Mutating a nanobody against a mobile element protein from Hyphomicrobiales

How can a nanobody grip a surface that is both oily and charged? The site on this mobile element protein from Hyphomicrobiales is mostly helical and mixes nonpolar side chains with acids and arginines. A binder must cover the former without depriving the latter of polar partners. The structures here are modeled, so every binding effect is a prediction rather than a measurement.

Target sequence: MPTSSCYGLSPTNEEERIYLESLIREDFERCHPDDTFDDLKRRASFSKEDKGLLRDWMAVAARRAAADPARTSRLTTAA

Starting nanobody: EVQLVESGGGVVQPGGSLRLSCVASRIISNFVIAAWYRQTPGNQRDWLATIYKSGALYYADSVKGRFTVSRDNAKNTVYLQMNSLRPEDTALYYCRDFRYDYWGQGTLVTVSS

Numbering is sequential along each chain, not by an antibody scheme. Each variant mutates the parent sequence, the best nanobody so far.

With Val32 to Tyr in CDR1 and Lys53 to Ser in CDR2, association with the target seems to hold in the model. Tyr32 keeps valine's contacts with target Asp56 and Val60, hydrogen-bonds to the aspartate and reaches Ala59. Ser53 bonds to Asp56 through its side chain, where lysine used its backbone. The parent stays.

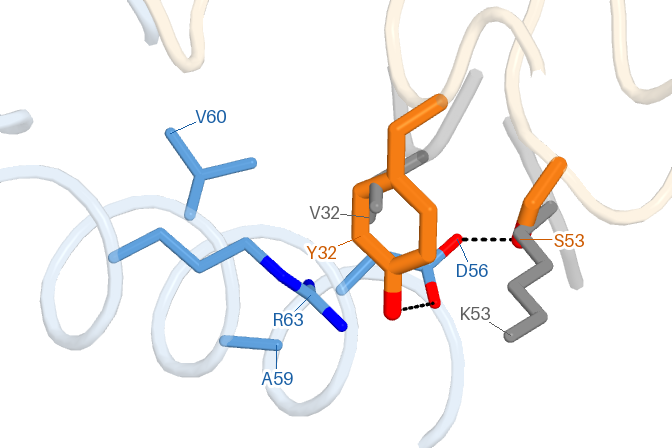
Val32 to Tyr and Lys53 to Ser near target Asp56 and Val60, with old side chains gray, new ones orange and target residues blue. Only one of the repeated predictions is pictured each time, with dashes for its possible hydrogen bonds; the description keeps to bonds found in a majority of the models.

Our model estimates that Phe98 to Trp with Tyr100 to Phe, both in CDR3, greatly diminishes binding. Phe98 sits among target Asp27, Cys31, Trp57 and Val60, while Tyr100 only grazes Arg63. The variant cannot be placed reliably, perhaps because tryptophan is too bulky.

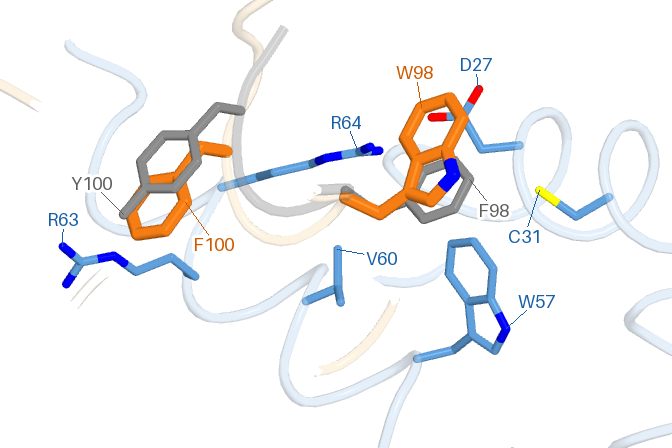
Phe98 to Trp and Tyr100 to Phe near target Cys31, Trp57 and Arg63.

With Tyr52 to Ile and Ser54 to His in CDR2, predicted binding weakens sharply, and no dependable pose emerges. Tyr52 hydrogen-bonds to target His32 and Trp57, which isoleucine's side chain cannot do. Histidine might also crowd Ser54's spot beside target Gly52.

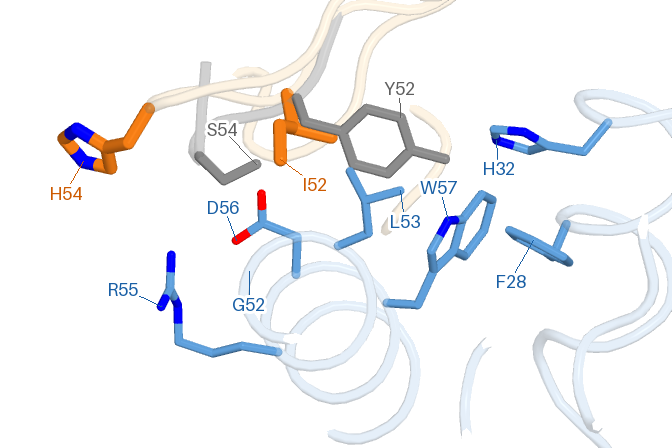
Tyr52 to Ile and Ser54 to His, overlaid on the parent's pose, near target His32, Gly52 and Trp57.

Against the parent, Arg99 to Gly in CDR3 likely ties on predicted binding. Arginine rests against target Arg63, whereas glycine only skims that area. Binder Ile28 gains a backbone hydrogen bond to Arg63, and binder Tyr58 bonds to target Glu49, possibly compensating. Arg99 is retained.

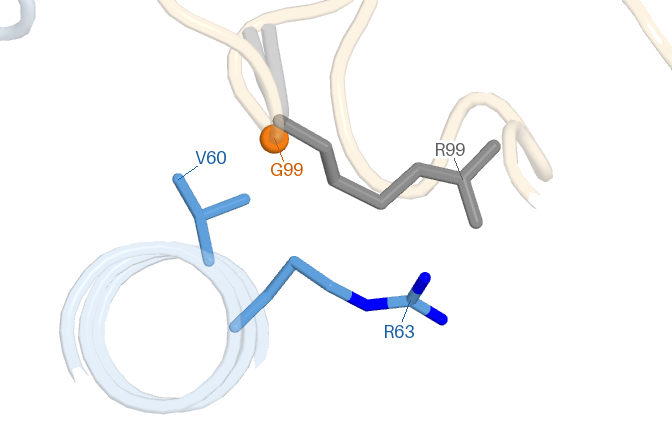
Arg99 to Gly near target Val60 and Arg63.

With Tyr58 to Phe in CDR2 and Phe98 to Arg, modeled association seems to deteriorate severely. The complex becomes too uncertain to read. Phenylalanine could plausibly preserve Tyr58's contacts with target His32 and Leu53, so suspicion falls on placing a charge in Phe98's largely nonpolar surroundings.

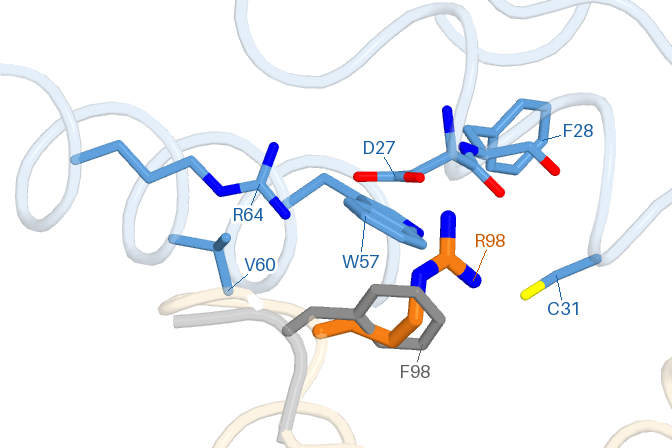
Phe98 to Arg, overlaid on the parent's pose, near target Cys31, Trp57 and Val60.

Our model estimates that Tyr58 to Val with Arg96 to Trp in CDR3 diminishes binding. Valine still touches target His32 but no longer Leu53. Tryptophan gives up the salt bridge to target Asp27 and merely brushes Arg64. Either loss could be responsible.

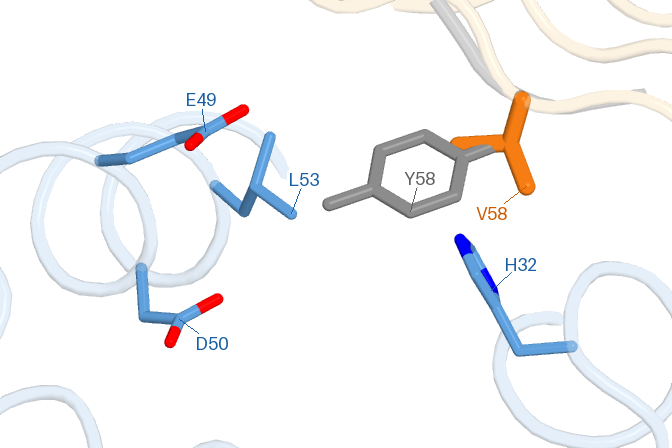
Tyr58 to Val near target His32 and Leu53.

With Phe98 to Ile alone, predicted binding falls steeply. The side chain still meets target Trp57 but loses Asp27, Cys31 and Val60, and binder Val32 and Ile33 lose Val60 too. Hydrophobicity is apparently not enough without the ring's shape.

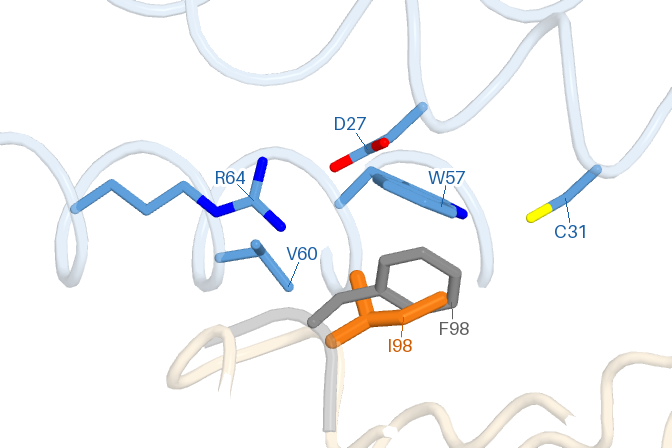
Phe98 to Ile near target Asp27, Cys31, Trp57 and Val60.

Against the parent, Val32 to Ile with Arg99 to Tyr likely wins on predicted binding. Ile32 keeps target Asp56 but lets go of Val60, while Tyr99 lies against both Val60 and Arg63. A neutral ring may suit this patch better than another positive charge, though the mutations are not separated. Both enter the parent sequence.

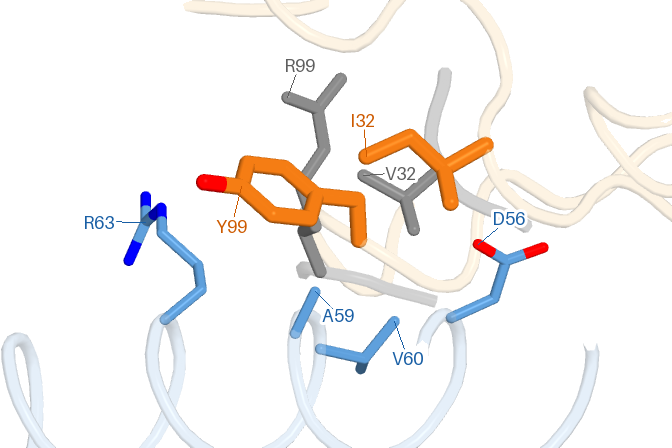
Arg99 to Tyr and Val32 to Ile near target Asp56, Val60 and Arg63.

With Tyr52 to Trp and Lys53 to Arg, computed association seems to deteriorate greatly, leaving no trustworthy pose. Lys53 has no stable contact in this parent, so the likelier cause is replacing the tyrosine that bonds to target His32 and Trp57.

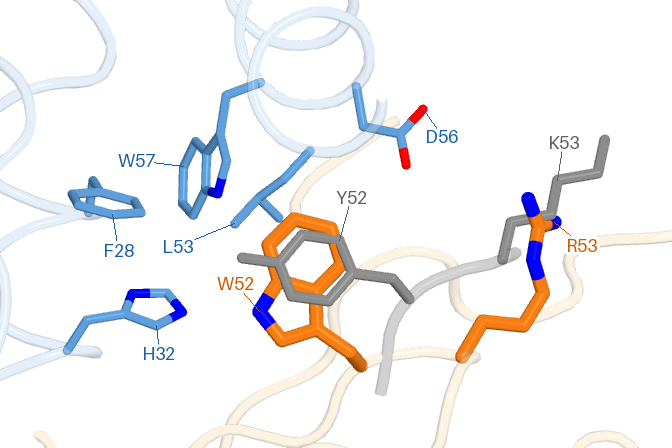
Tyr52 to Trp and Lys53 to Arg near target His32, Asp56 and Trp57.

Our model estimates that Tyr99 to Asp diminishes binding. An acid might seem a natural partner for target Arg63, but it forms no salt bridge and scarcely reaches the surface that tyrosine covered. New contacts from binder Ile32 and Ser54 do not make up the difference.

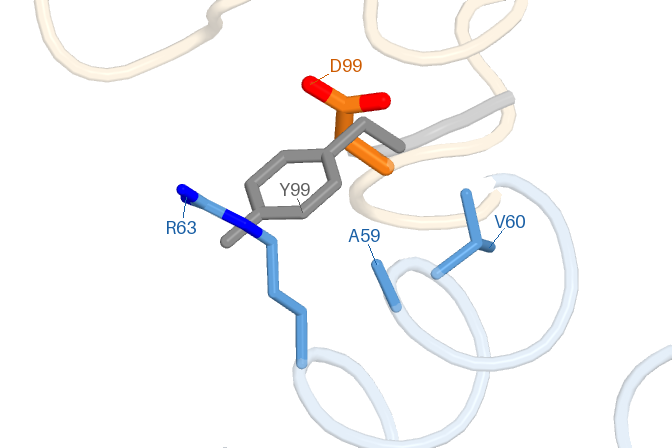
Tyr99 to Asp near target Val60 and Arg63.

With Lys53 to Ser alone, predicted binding improves. Where lysine made no lasting contact, serine hydrogen-bonds to target Asp56 through both backbone and side chain, probably because its short reach suits the nearby carboxylate. The same mutation only tied alongside Tyr32 in an earlier parent, so context appears to matter. Ser53 is carried forward.

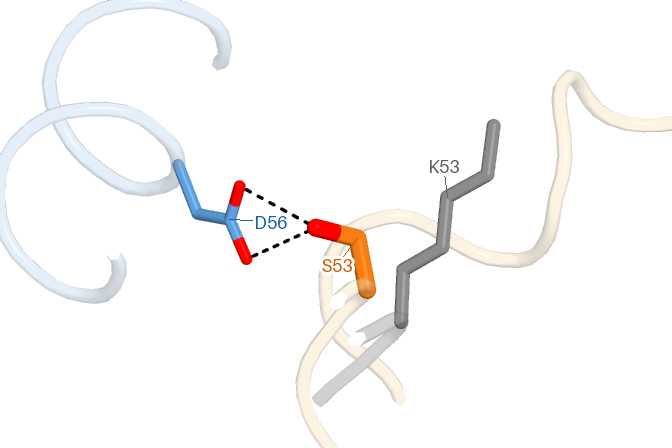
Lys53 to Ser beside target Asp56.

Against the parent, Tyr52 to Phe with Tyr99 to Arg likely loses heavily on predicted binding. No reliable placement is found. The pair removes the hydroxyl serving target His32 and Trp57 and puts a positive charge back beside target Arg63.

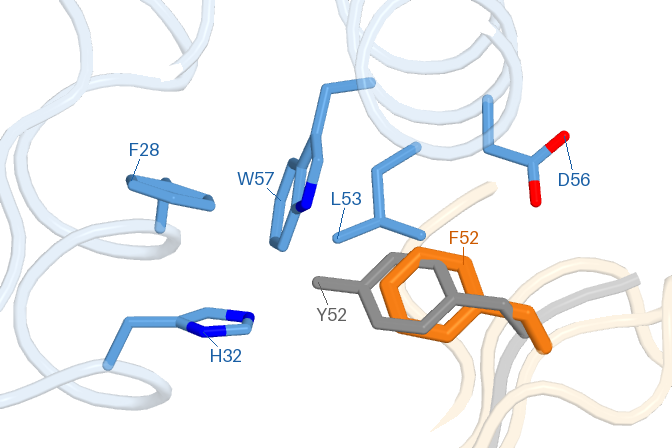
Tyr52 to Phe, overlaid on the parent's pose, near target His32 and Trp57.

With Tyr99 to Trp, modeled association seems to deteriorate. Both rings contact target Ala59, Val60 and Arg63, so these contacts do not explain the decline. Binder Asp101 does come near target Asp27, a possible repulsion.

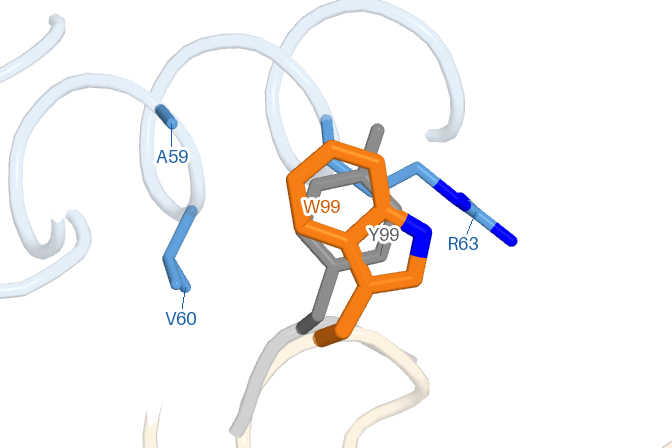
Tyr99 to Trp near target Ala59, Val60 and Arg63.

Our model estimates that Tyr58 to Trp with Phe98 to Asn greatly diminishes binding. Trp58 trades a hydrogen bond to target Glu49 for one to His32. Small, polar Asn98 keeps target Trp57 but abandons Asp27, Cys31 and Val60. Binder Tyr52 and Ser53 also lose target Asp56, suggesting wider disruption.

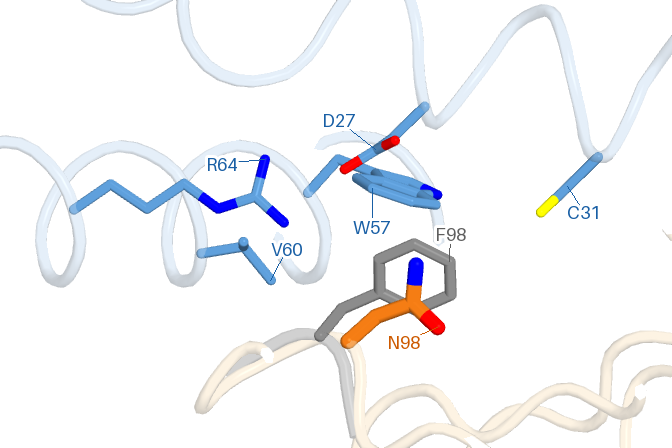
Phe98 to Asn near target Asp27, Cys31, Trp57 and Val60.

With Tyr100 to Leu and Asp101 to Ser in CDR3, predicted binding weakens. Tyrosine's contact with target Arg63 and aspartate's salt bridge to target Arg64 both vanish, and neither replacement settles against the target. Binder Tyr99 also slips off target Ala59.

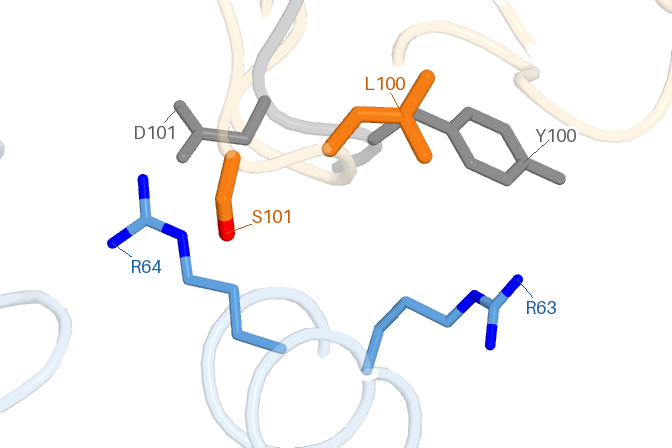
Tyr100 to Leu and Asp101 to Ser near target Arg63 and Arg64.

Against the parent, Tyr52 to Phe with Tyr100 to Phe likely loses by a wide margin on predicted binding. Both rings stay in contact, but position 52 loses its hydrogen bonds to target His32 and Trp57, and binder Tyr58 loses its bond to Glu49. This points to the Tyr52 hydroxyl without isolating it.

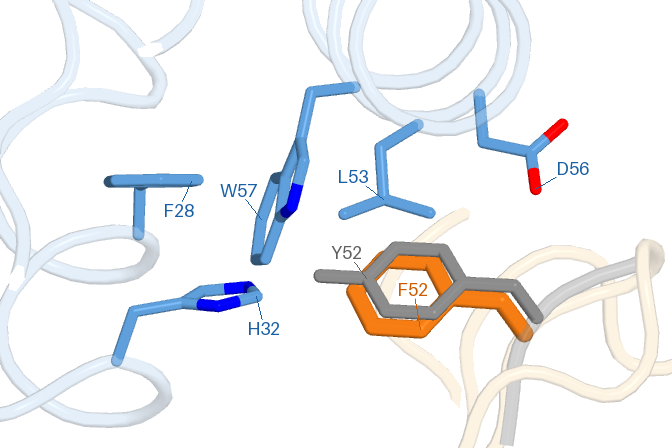
Tyr52 to Phe near target His32, Leu53 and Trp57.

With Tyr52 to Leu alone, computed association seems to deteriorate drastically, and the nanobody has no convincing pose. Leucine offers neither the ring that lay against target Leu53 and Trp57 nor the hydroxyl. Together with the earlier replacements, this suggests the site needs both.

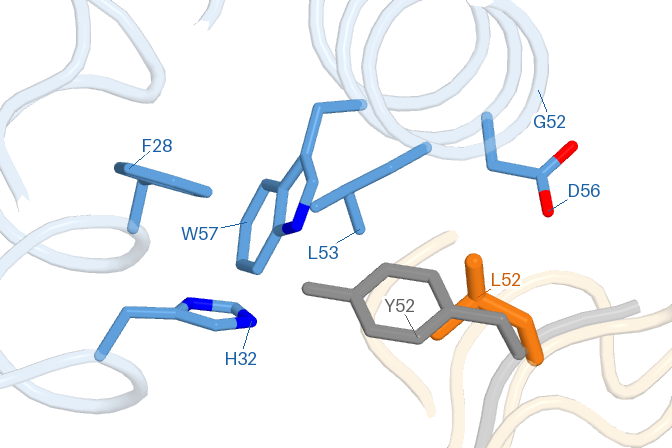
Tyr52 to Leu near target His32, Leu53 and Trp57.

Our model estimates that Ile33 to Thr in CDR1 with Asp101 to Arg greatly diminishes binding. Smaller, more polar threonine keeps target Trp57 but loses Asp56 and Val60. Arg101 forfeits the salt bridge to target Arg64 and finds no regular partner. Their shares of the loss are unknown.

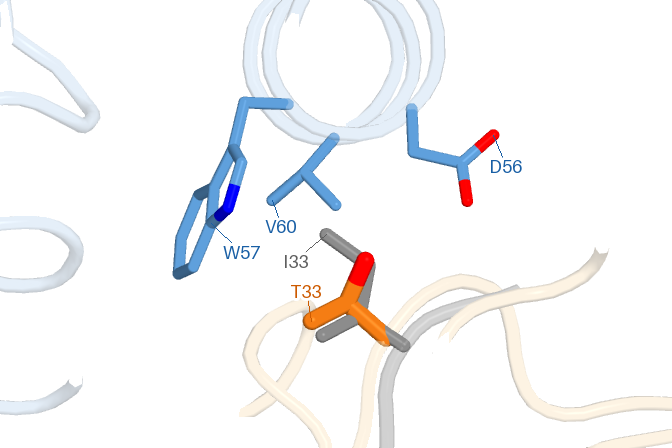
Ile33 to Thr near target Asp56, Trp57 and Val60.

With Leu57 to Thr in CDR2 and Asp101 to Asn, predicted binding improves. Neither binder residue at 57 holds a target contact, and asparagine reduces the salt bridge with target Arg64 to a faint touch. Binder Phe98 gains a backbone hydrogen bond to Arg64, but it did so in the other position 101 variants too, so the contacts leave the gain unexplained. Both mutations are kept.

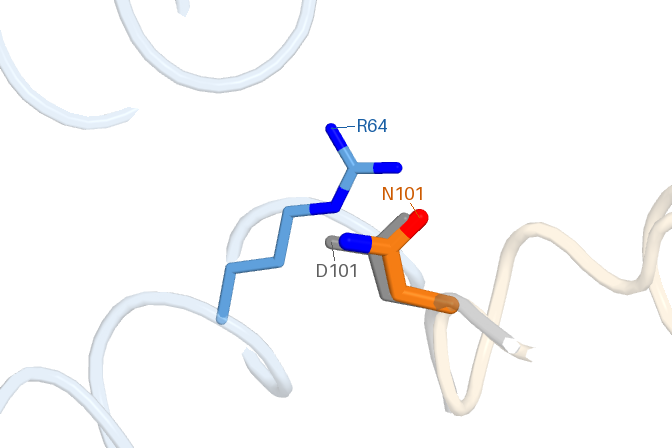
Asp101 to Asn beside target Arg64.

This variant is the best overall and is predicted to bind far better than the start, with a confidently modeled interface. It carries Ile32, Ser53, Thr57, Tyr99 and Asn101.

Final nanobody: EVQLVESGGGVVQPGGSLRLSCVASRIISNFIIAAWYRQTPGNQRDWLATIYSSGATYYADSVKGRFTVSRDNAKNTVYLQMNSLRPEDTALYYCRDFYYNYWGQGTLVTVSS

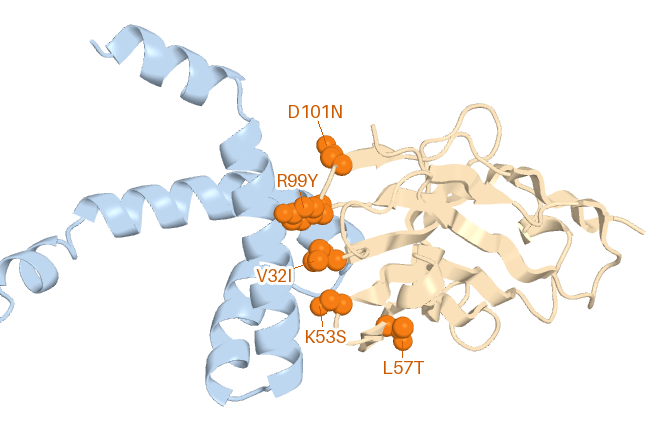
The final complex, with the target pale blue, the binder pale orange and side chains that differ from the start as orange spheres.

The predictions favor an aromatic core: binder Tyr52 bonding to target His32 and Trp57, and binder Phe98 fitted among target Asp27, Cys31, Trp57 and Val60. Every variant that replaces either fares much worse. Around that core, they favor a small hydrogen-bond donor, serine, at 53 for target Asp56, and tyrosine at 99 over target Val60 and Arg63, with aspartate and tryptophan best avoided there.

Evidence from paired mutations more tentatively supports keeping nonpolar Ile33 against target Val60, aromatic Tyr58 against Leu53, positive Arg96 opposite Asp27 and Tyr100 beside Arg63. The salt bridge from binder position 101 appears dispensable. Above all, the predictions discourage changing the size or polarity of the core rings.